Worked Problems on a Nanobody Against a Nucleotide Modification Associated Domain Protein

The target is the nucleotide modification associated domain-containing protein of a prokaryotic dsDNA virus, and the binder is a nanobody. Every structure here is a computer model, and every verdict on binding is likewise computed from the modelled interface; nothing has been measured.

Target sequence: MTDQTFHTALKEMAELHDKKNLDYGTDEDPFANVRASEEFGIPAWLGAIVRANDKMSRLKTFAKKRQLANESVEDSLLDLANYAVIALVLYRQAEAIHGREAPEVNG
Starting nanobody sequence: QVQLVESGGGLVQPGGSLRLSCAASGISVRNSLAGWYRQAPGKQRELVARSLPGLFDVYADSVKGRFTISRDNDKSTVYLQMNSLKPEDTAVYYCNILDLNPPGGGAVNSWGQGTQVTVSS

In silico complex, binder last:
Amino acid sequence: MTDQTFHTALKEMAELHDKKNLDYGTDEDPFANVRASEEFGIPAWLGAIVRANDKMSRLKTFAKKRQLANESVEDSLLDLANYAVIALVLYRQAEAIHGREAPEVNG
Amino acid sequence: QVQLVESGGGLVQPGGSLRLSCAASGISVRNSLAGWYRQAPGKQRELVARSLPGLFDVYADSVKGRFTISRDNDKSTVYLQMNSLKPEDTAVYYCNILDLNPPGGGAVNSWGQGTQVTVSS
Repeated sequence: MTDQTFHTALKEMAELHDKKNLDYGTDEDPFANVRASEEFGIPAWLGAIVRANDKMSRLKTFAKKRQLANESVEDSLLDLANYAVIALVLYRQAEAIHGREAPEVNG
Repeated sequence: QVQLVESGGGLVQPGGSLRLSCAASGISVRNSLAGWYRQAPGKQRELVARSLPGLFDVYADSVKGRFTISRDNDKSTVYLQMNSLKPEDTAVYYCNILDLNPPGGGAVNSWGQGTQVTVSS
């Protein structure tokens, strides 16, 4: 039932995410770099979507011109997939906080 | 090095229009978050407009329907079209560009030097 080619790609995605997280994240917040949009009032999951959209734009350019400036098609595809998963994780974290917030403070 | 240069400010009568430009060098504006902020004398800097590329734009309530943010990716330029100007719009206007995916990783936040807009009779 399980497609080994698909699962191999998922493992590749996880390894890439872990490698980049070590380069740009912290032990306390593995999404520190992704959260930069929050400084400007934009939810972190939307910041991840903006990054995903950048990767989609690069793929559109390749489809038209068969050229990318500074990264391969495979790298762009992996990054696009990872940012979608990051957006999902960040969205769930925000919904869990909002869903558990009390409306008032007890005195 | 990223540089942002605002232009298009000036003195205009109430009801008039201005178009502010923010020319960017050293970055692509195509996939960056772009914003315009303003600061009047004695007040805190406030958001006027922000554009999320490929998604949507956000405006302060005080300027909705009158101001429009846009970009020309080929010219690396962000615009603020300001119509139906009021004395309350008098401020220094600052361009802000946040590149969430620069070469080398991380994020790069850039600000312009500001351009004065004065709305007076």

Residues are numbered sequentially along each chain as shown. In the starting model, the nanobody sits on a largely helical surface of the target. From CDR1, N31 hydrogen-bonds to target D54. From CDR2, the R50 side chain hydrogen-bonds to the backbone of target F40, while L52, P53 and L55 cover target I42, V50 and I49. From CDR3, N96 and L98 lie against target F40, L100 reaches target G47, V50 and R51, and N101 hydrogen-bonds to target D54. Each trial below changes the running best, which at first is this design.

Problem. The first trial combines R50Y and L52W in CDR2 with N109F in CDR3. R50 holds the backbone of target F40, L52 covers target I42, and N109 just grazes target F40. Could R50Y, L52W and N109F together weaken the interaction with the target?

Solution. Yes, they are predicted to weaken it, and the running best stays as it was. The model gives no reliable pose, so there are no new contacts to read. One plausible factor is the loss of R50's charged side chain, but the three substitutions cannot be separated.

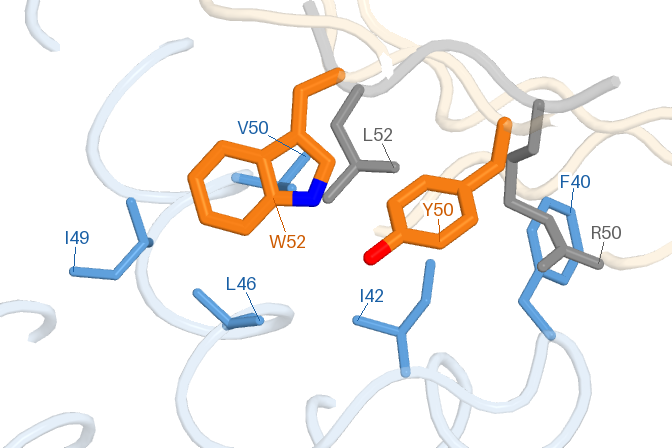
Close-up of R50Y and L52W (new side chains orange, old ones gray) near target I42, L46 and V50 (blue). Here and below, any dashes link polar atoms that lie close in one sampled model; the text follows the consensus of the predictions, so the two can differ.

Problem. The next trial joins L33F in CDR1, L55Y in CDR2 and P103D in CDR3. L33 lightly touches target V50, L55 rests on target I49, and P103 has no steady contact. Could this set cost the binder some of its grip on the target?

Solution. Yes, the grip is predicted to loosen, and the substitutions are dropped. Again the modelled pose is too uncertain to interpret. The larger rings may fit poorly where leucines sat, though P103D could equally be at fault.

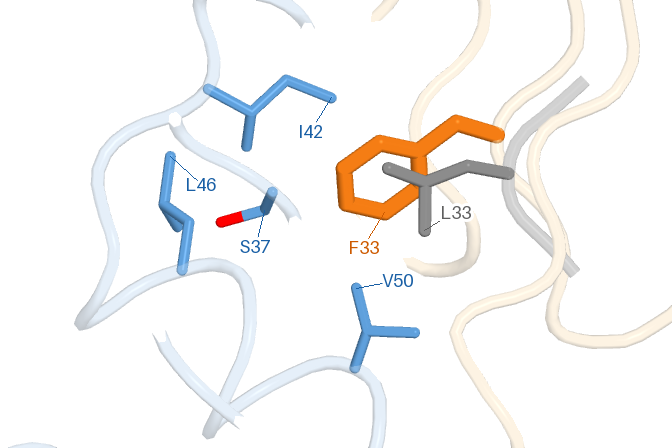
Close-up of L33F, with target S37, I42, L46 and V50.

Problem. Now take L33P in CDR1 with L52M and P53A in CDR2. L33 touches target V50 lightly, L52 covers target I42, and P53 rests on target V50. Before I put L33P, L52M and P53A on the order sheet, tell me: do they hurt binding to the target?

Solution. No, the set is predicted to be essentially neutral, and the running best is kept. P33 now lies against target I42 and V50, and M52 still covers I42. A53 only brushes target N53, and L55 and L100 each lose a contact. The gains and losses may roughly cancel.

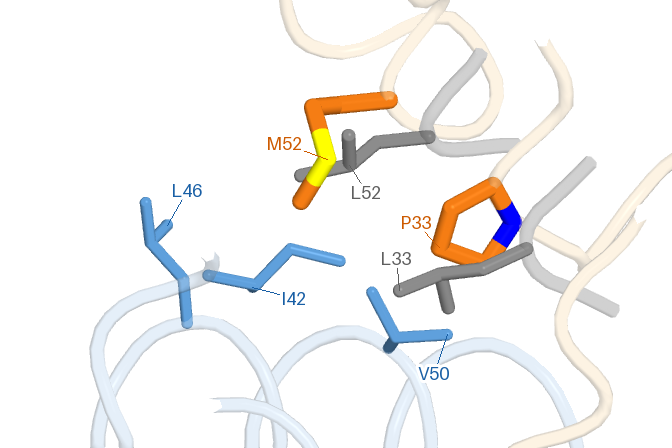
Close-up of L33P and L52M, with target I42, L46 and V50.

Problem. This trial makes one substitution, L52Y, in CDR2. L52 is a nonpolar side chain covering target I42. Could L52Y weaken the interaction with the target?

Solution. Unlikely; it is predicted to strengthen it, and L52Y joins the running best. Y52 contacts target I42, L46, V50, V105 and G107, and its side chain hydrogen-bonds to the G107 backbone. The pose shifts, and R50 and P53 give up some contacts. The likely reason is that tyrosine pairs a broad aromatic face with a polar hydroxyl.

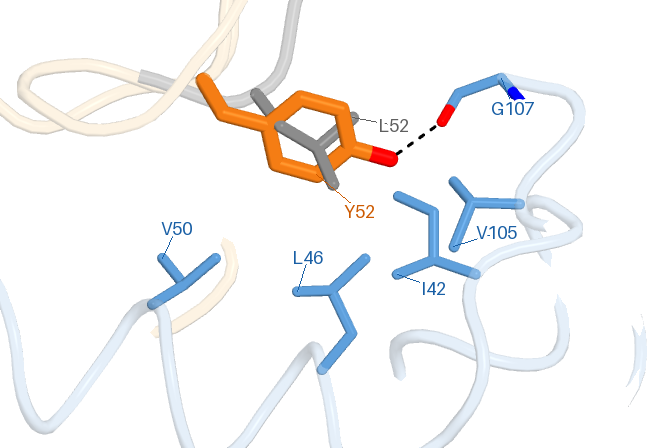
Close-up of L52Y, with target I42, L46, V50, V105 and G107.

Problem. Three CDR3 substitutions come together: N96W, N101D and G106L. In the shifted pose N96 has no steady contact, N101 lies against target R51, and the G106 backbone hydrogen-bonds to target N33. Could they cost the binder some of its grip on the target?

Solution. No, the grip is predicted to tighten, and all three are carried forward. W96 covers target F40, D101 forms a salt bridge with target R51, and L106 only skims target Y24 and N33. The pose moves again, and Y52 loses its hydrogen bond while keeping target I42 and L46. Opposite charges at D101 and R51 probably help, but the shares of credit are unknown.

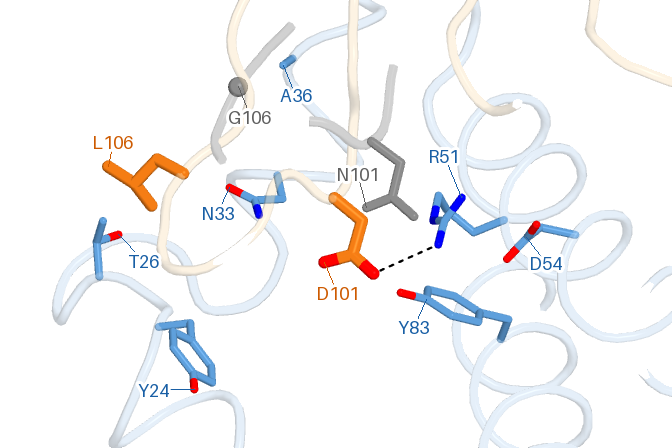
Close-up of N101D and G106L, with target Y24, N33, R51 and D54 among the residues drawn.

Problem. Three CDR2 positions change at once: R50F, Y52K and F56M. R50 hydrogen-bonds to the backbone of target F40 and lies on target I42, Y52 covers target I42 and L46, and F56 rests on target L46. Before I put this set on the order sheet, tell me: does it hurt binding to the target?

Solution. Yes, binding is predicted to suffer badly, and the set is rejected. K52 gains a salt bridge with target D54, yet F50 lacks the old hydrogen bond and M56 only skims target V50. The new charge pair apparently does not repay the lost aromatic and polar contacts.

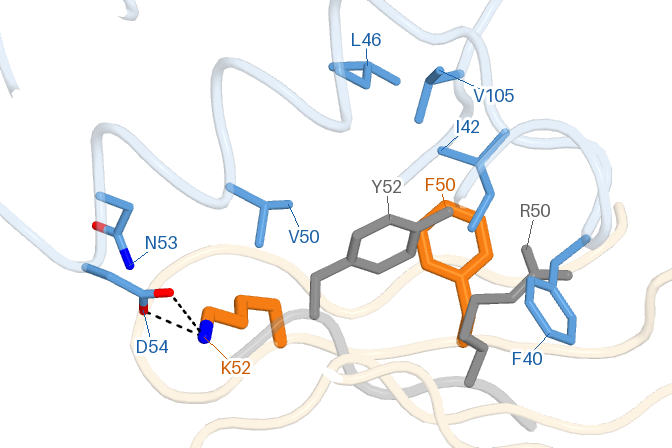
Close-up of Y52K and R50F, with target F40, I42, L46, V50 and D54 among the residues drawn.

Problem. This trial pairs P53I in CDR2 with G104V and A107L in CDR3. P53 covers target V50, and its backbone hydrogen-bonds to target N53. G104 grazes target Y24, and A107 lies on target N33 with a backbone hydrogen bond to it. Could these three weaken the interaction with the target?

Solution. Yes, they are predicted to weaken it greatly, and the running best stands. No dependable pose emerges. Added bulk in a close-fitting region is a possible cause, but the culprit cannot be singled out.

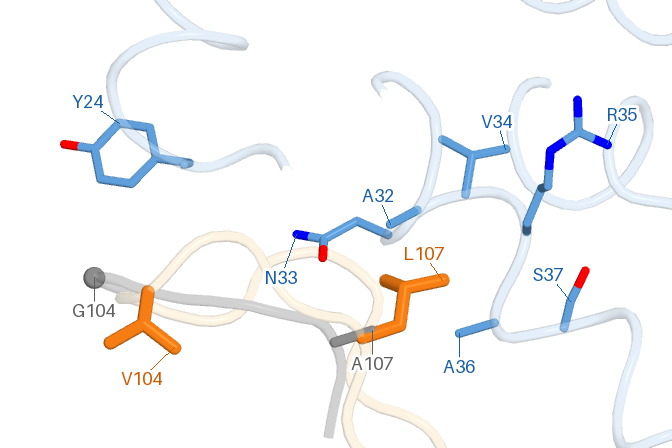
Close-up of A107L and G104V, laid onto the earlier design's pose, with target Y24, N33 and S37 among the residues drawn.

Problem. Consider V58T alone, at the far end of CDR2, where V58 just grazes target N106. Could V58T cost the binder some of its grip on the target?

Solution. No, the grip is predicted to stay as before, so the substitution is not adopted. T58 hydrogen-bonds to the backbone of target G107 and rests against it. This edge contact seems to add little overall.

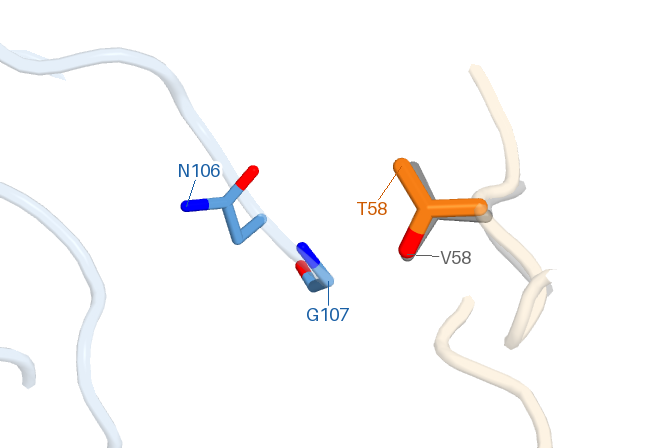
Close-up of V58T, with target N106 and G107.

Problem. D101L tests one CDR3 position. D101 makes a salt bridge with target R51. Before I put D101L on the order sheet, tell me: does it hurt binding to the target?

Solution. Yes, binding is predicted to suffer, and D101 stays. L101 hardly meets R51, L98 loses target F40, and the L100 backbone hydrogen bond moves from target N33 to R51. The simplest reading is that leucine cannot replace a negative charge facing an arginine.

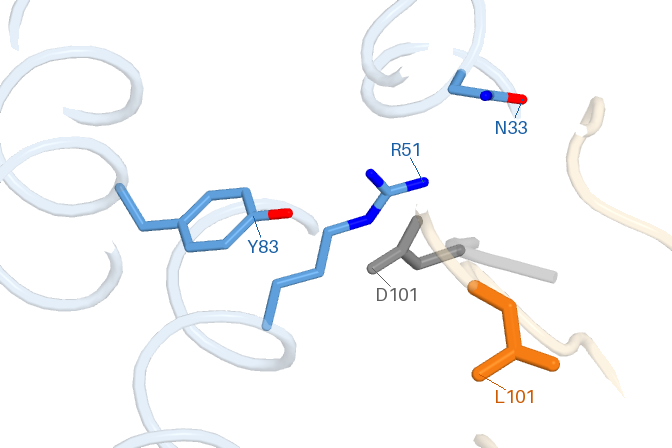
Close-up of D101L, with target N33, R51 and Y83.

Problem. F56I is a single CDR2 substitution. F56 lays its ring on target L46. Could F56I weaken the interaction with the target?

Solution. Yes, it is predicted to weaken it greatly, and F56 is kept. I56 has no steady contact, and new touches on target V50 from L33 and Y52 do not make up for it. Isoleucine is probably too small to cover L46 from here.

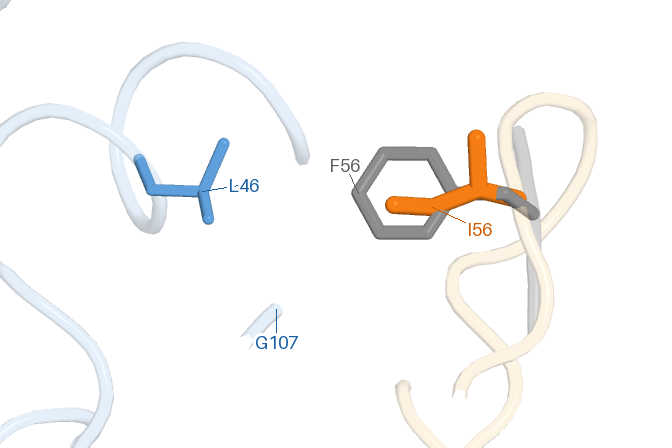
Close-up of F56I, with target L46 and G107.

Problem. G54F and F56M in CDR2 are combined with L100I in CDR3. G54 lightly touches target N53, F56 covers target L46, and L100 lies on target G47 and R51 with a backbone hydrogen bond to target N33. Could the set cost the binder some of its grip on the target?

Solution. Yes, the grip is predicted to loosen severely, and nothing is carried forward. The pose is unreliable. Losing the F56 ring is a reasonable suspect, but G54F and L100I remain possible causes too.

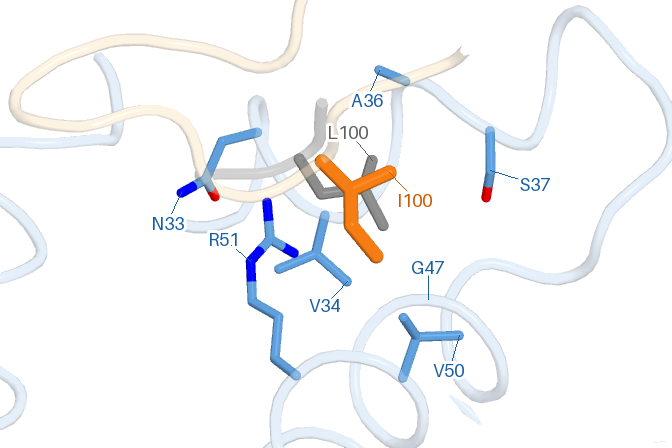
Close-up of L100I, with target N33, G47, V50 and R51 among the residues drawn.

Problem. Y52V returns to the CDR2 position where Y52 covers target I42 and L46. Before I put Y52V on the order sheet, tell me: does it hurt binding to the target?

Solution. Yes, binding is predicted to suffer badly, and Y52 remains. V52 keeps I42 but loses L46, and neighbouring P53 and L55 lose contacts as well. The small side chain likely leaves part of the nonpolar surface uncovered.

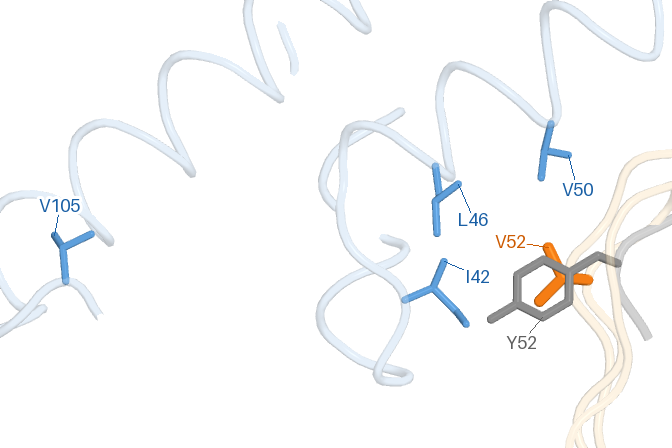
Close-up of Y52V, with target I42, L46, V50 and V105.

Problem. This trial joins N31K in CDR1, V58T in CDR2 and V108I in CDR3. N31 hydrogen-bonds to target D54, V58 grazes target N106, and V108 has no steady contact. Could they weaken the interaction with the target?

Solution. Unlikely; together they are predicted to strengthen it, and all three enter the running best. K31 sits near target R51, a like charge that should not help by itself, but binder R30 now forms a salt bridge with target D54. That new bridge may explain the gain; T58 and I108 make no steady contact.

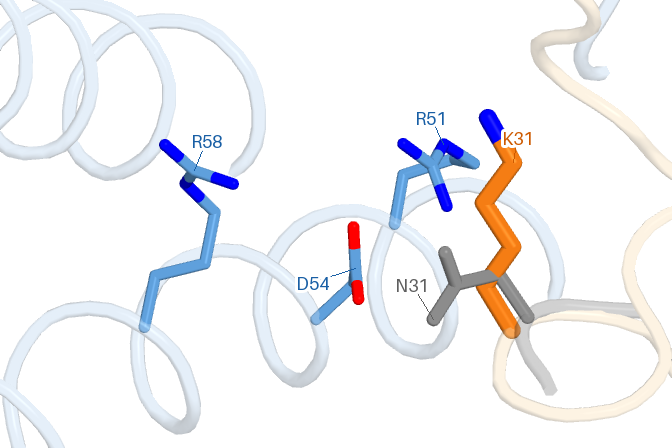
Close-up of N31K, with target R51, D54 and R58.

Problem. K31Y in CDR1 comes with G104K and A107S in CDR3. K31 is near target R51, G104 has no steady contact, and A107 lies on target N33 with a backbone hydrogen bond. Could they cost the binder some of its grip on the target?

Solution. Yes, the grip is predicted to loosen, and the set is set aside. Y31 covers target D54 and R58, and S107 keeps its contacts, but the R30 salt bridge with D54 disappears. That loss is a likely contributor, though G104K is not excluded.

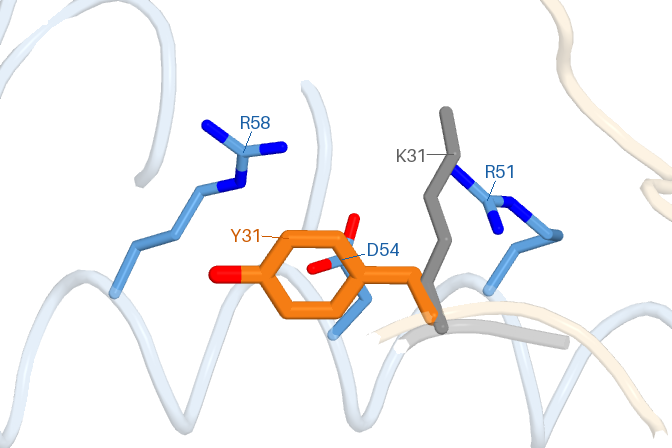
Close-up of K31Y, with target R51, D54 and R58.

Problem. K31N and S32G in CDR1 are tried with A107G in CDR3. K31 is near target R51, S32 has no steady contact, and A107 holds target N33 through packing and a backbone hydrogen bond. Before I put these on the order sheet, tell me: do they hurt binding to the target?

Solution. Yes, binding is predicted to suffer badly, and the running best is unchanged. N31 regains its hydrogen bond to target D54, but G107 loses N33 entirely. The lost N33 contacts may matter, and added glycine flexibility could too; the trial cannot tell them apart.

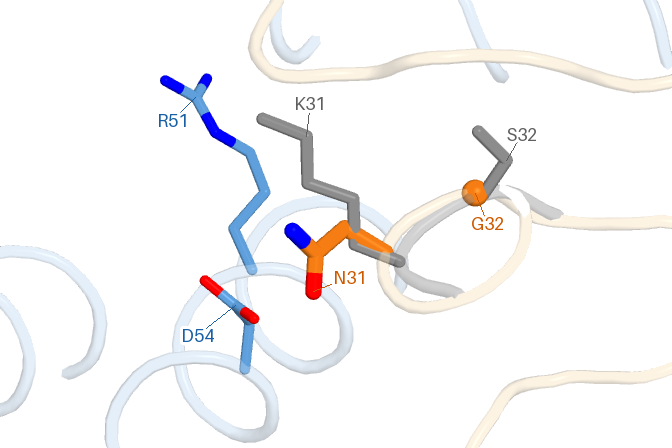
Close-up of K31N and S32G, with target R51 and D54.

Problem. R30L in CDR1, G54D in CDR2 and G105A in CDR3 change together. R30 forms a salt bridge with target D54, while the backbones of G54 and G105 hydrogen-bond to target N53 and N33. Could they weaken the interaction with the target?

Solution. Yes, they are predicted to weaken it, and all three are refused. Both backbone hydrogen bonds survive, but L30 has no steady contact. Losing the R30 charge pair is the clearest visible change, though D54 on the binder may also add repulsion near the target's own D54.

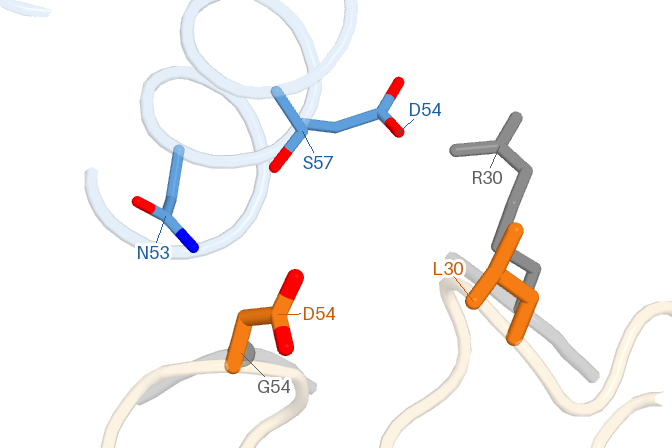
Close-up of G54D and R30L, with target N53, D54 and S57.

The overall best is therefore the design that took in N31K, V58T and V108I on top of L52Y, N96W, N101D and G106L. It is predicted to bind far better than the start, with moderate confidence in its modelled interface.

Final nanobody sequence: QVQLVESGGGLVQPGGSLRLSCAASGISVRKSLAGWYRQAPGKQRELVARSYPGLFDTYADSVKGRFTISRDNDKSTVYLQMNSLKPEDTAVYYCWILDLDPPGGLAINSWGQGTQVTVSS

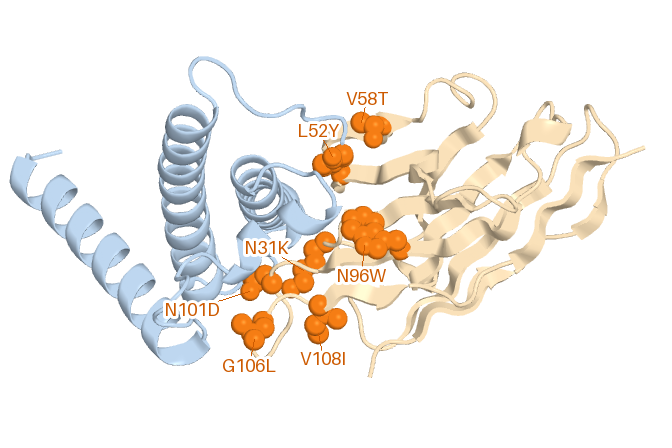
The whole final complex, target pale blue and binder pale orange, with the side chains that differ from the start as orange spheres.

What does this target want from a binder? The predictions favor a CDR2 that covers the nonpolar patch around target I42, L46 and V50. Position 52 is best as tyrosine: valine alone is much worse, and lysine fails in company despite gaining a salt bridge. Position 56 wants phenylalanine, since isoleucine alone is much worse and methionine appears only in failing sets. Keeping R50, which holds the F40 backbone, looks prudent, though its replacements were never tested alone.

In CDR3, position 101 should carry a negative charge facing target R51, as D101L shows. W96 and L98 cover target F40, and A107 sits closely on target N33; larger or smaller residues at 107 appear only in losing sets, so the case for alanine is suggestive. In CDR1, R30 paired with target D54 looks valuable, and K31 accompanies that pairing, but neither effect has been isolated.

Avoid trimming the aromatic side chains of CDR2, trading them for charge, or removing the charges that meet R51 and D54. Be wary, too, of adding bulk at P53, G54 and G104, where the evidence comes only from combined substitutions.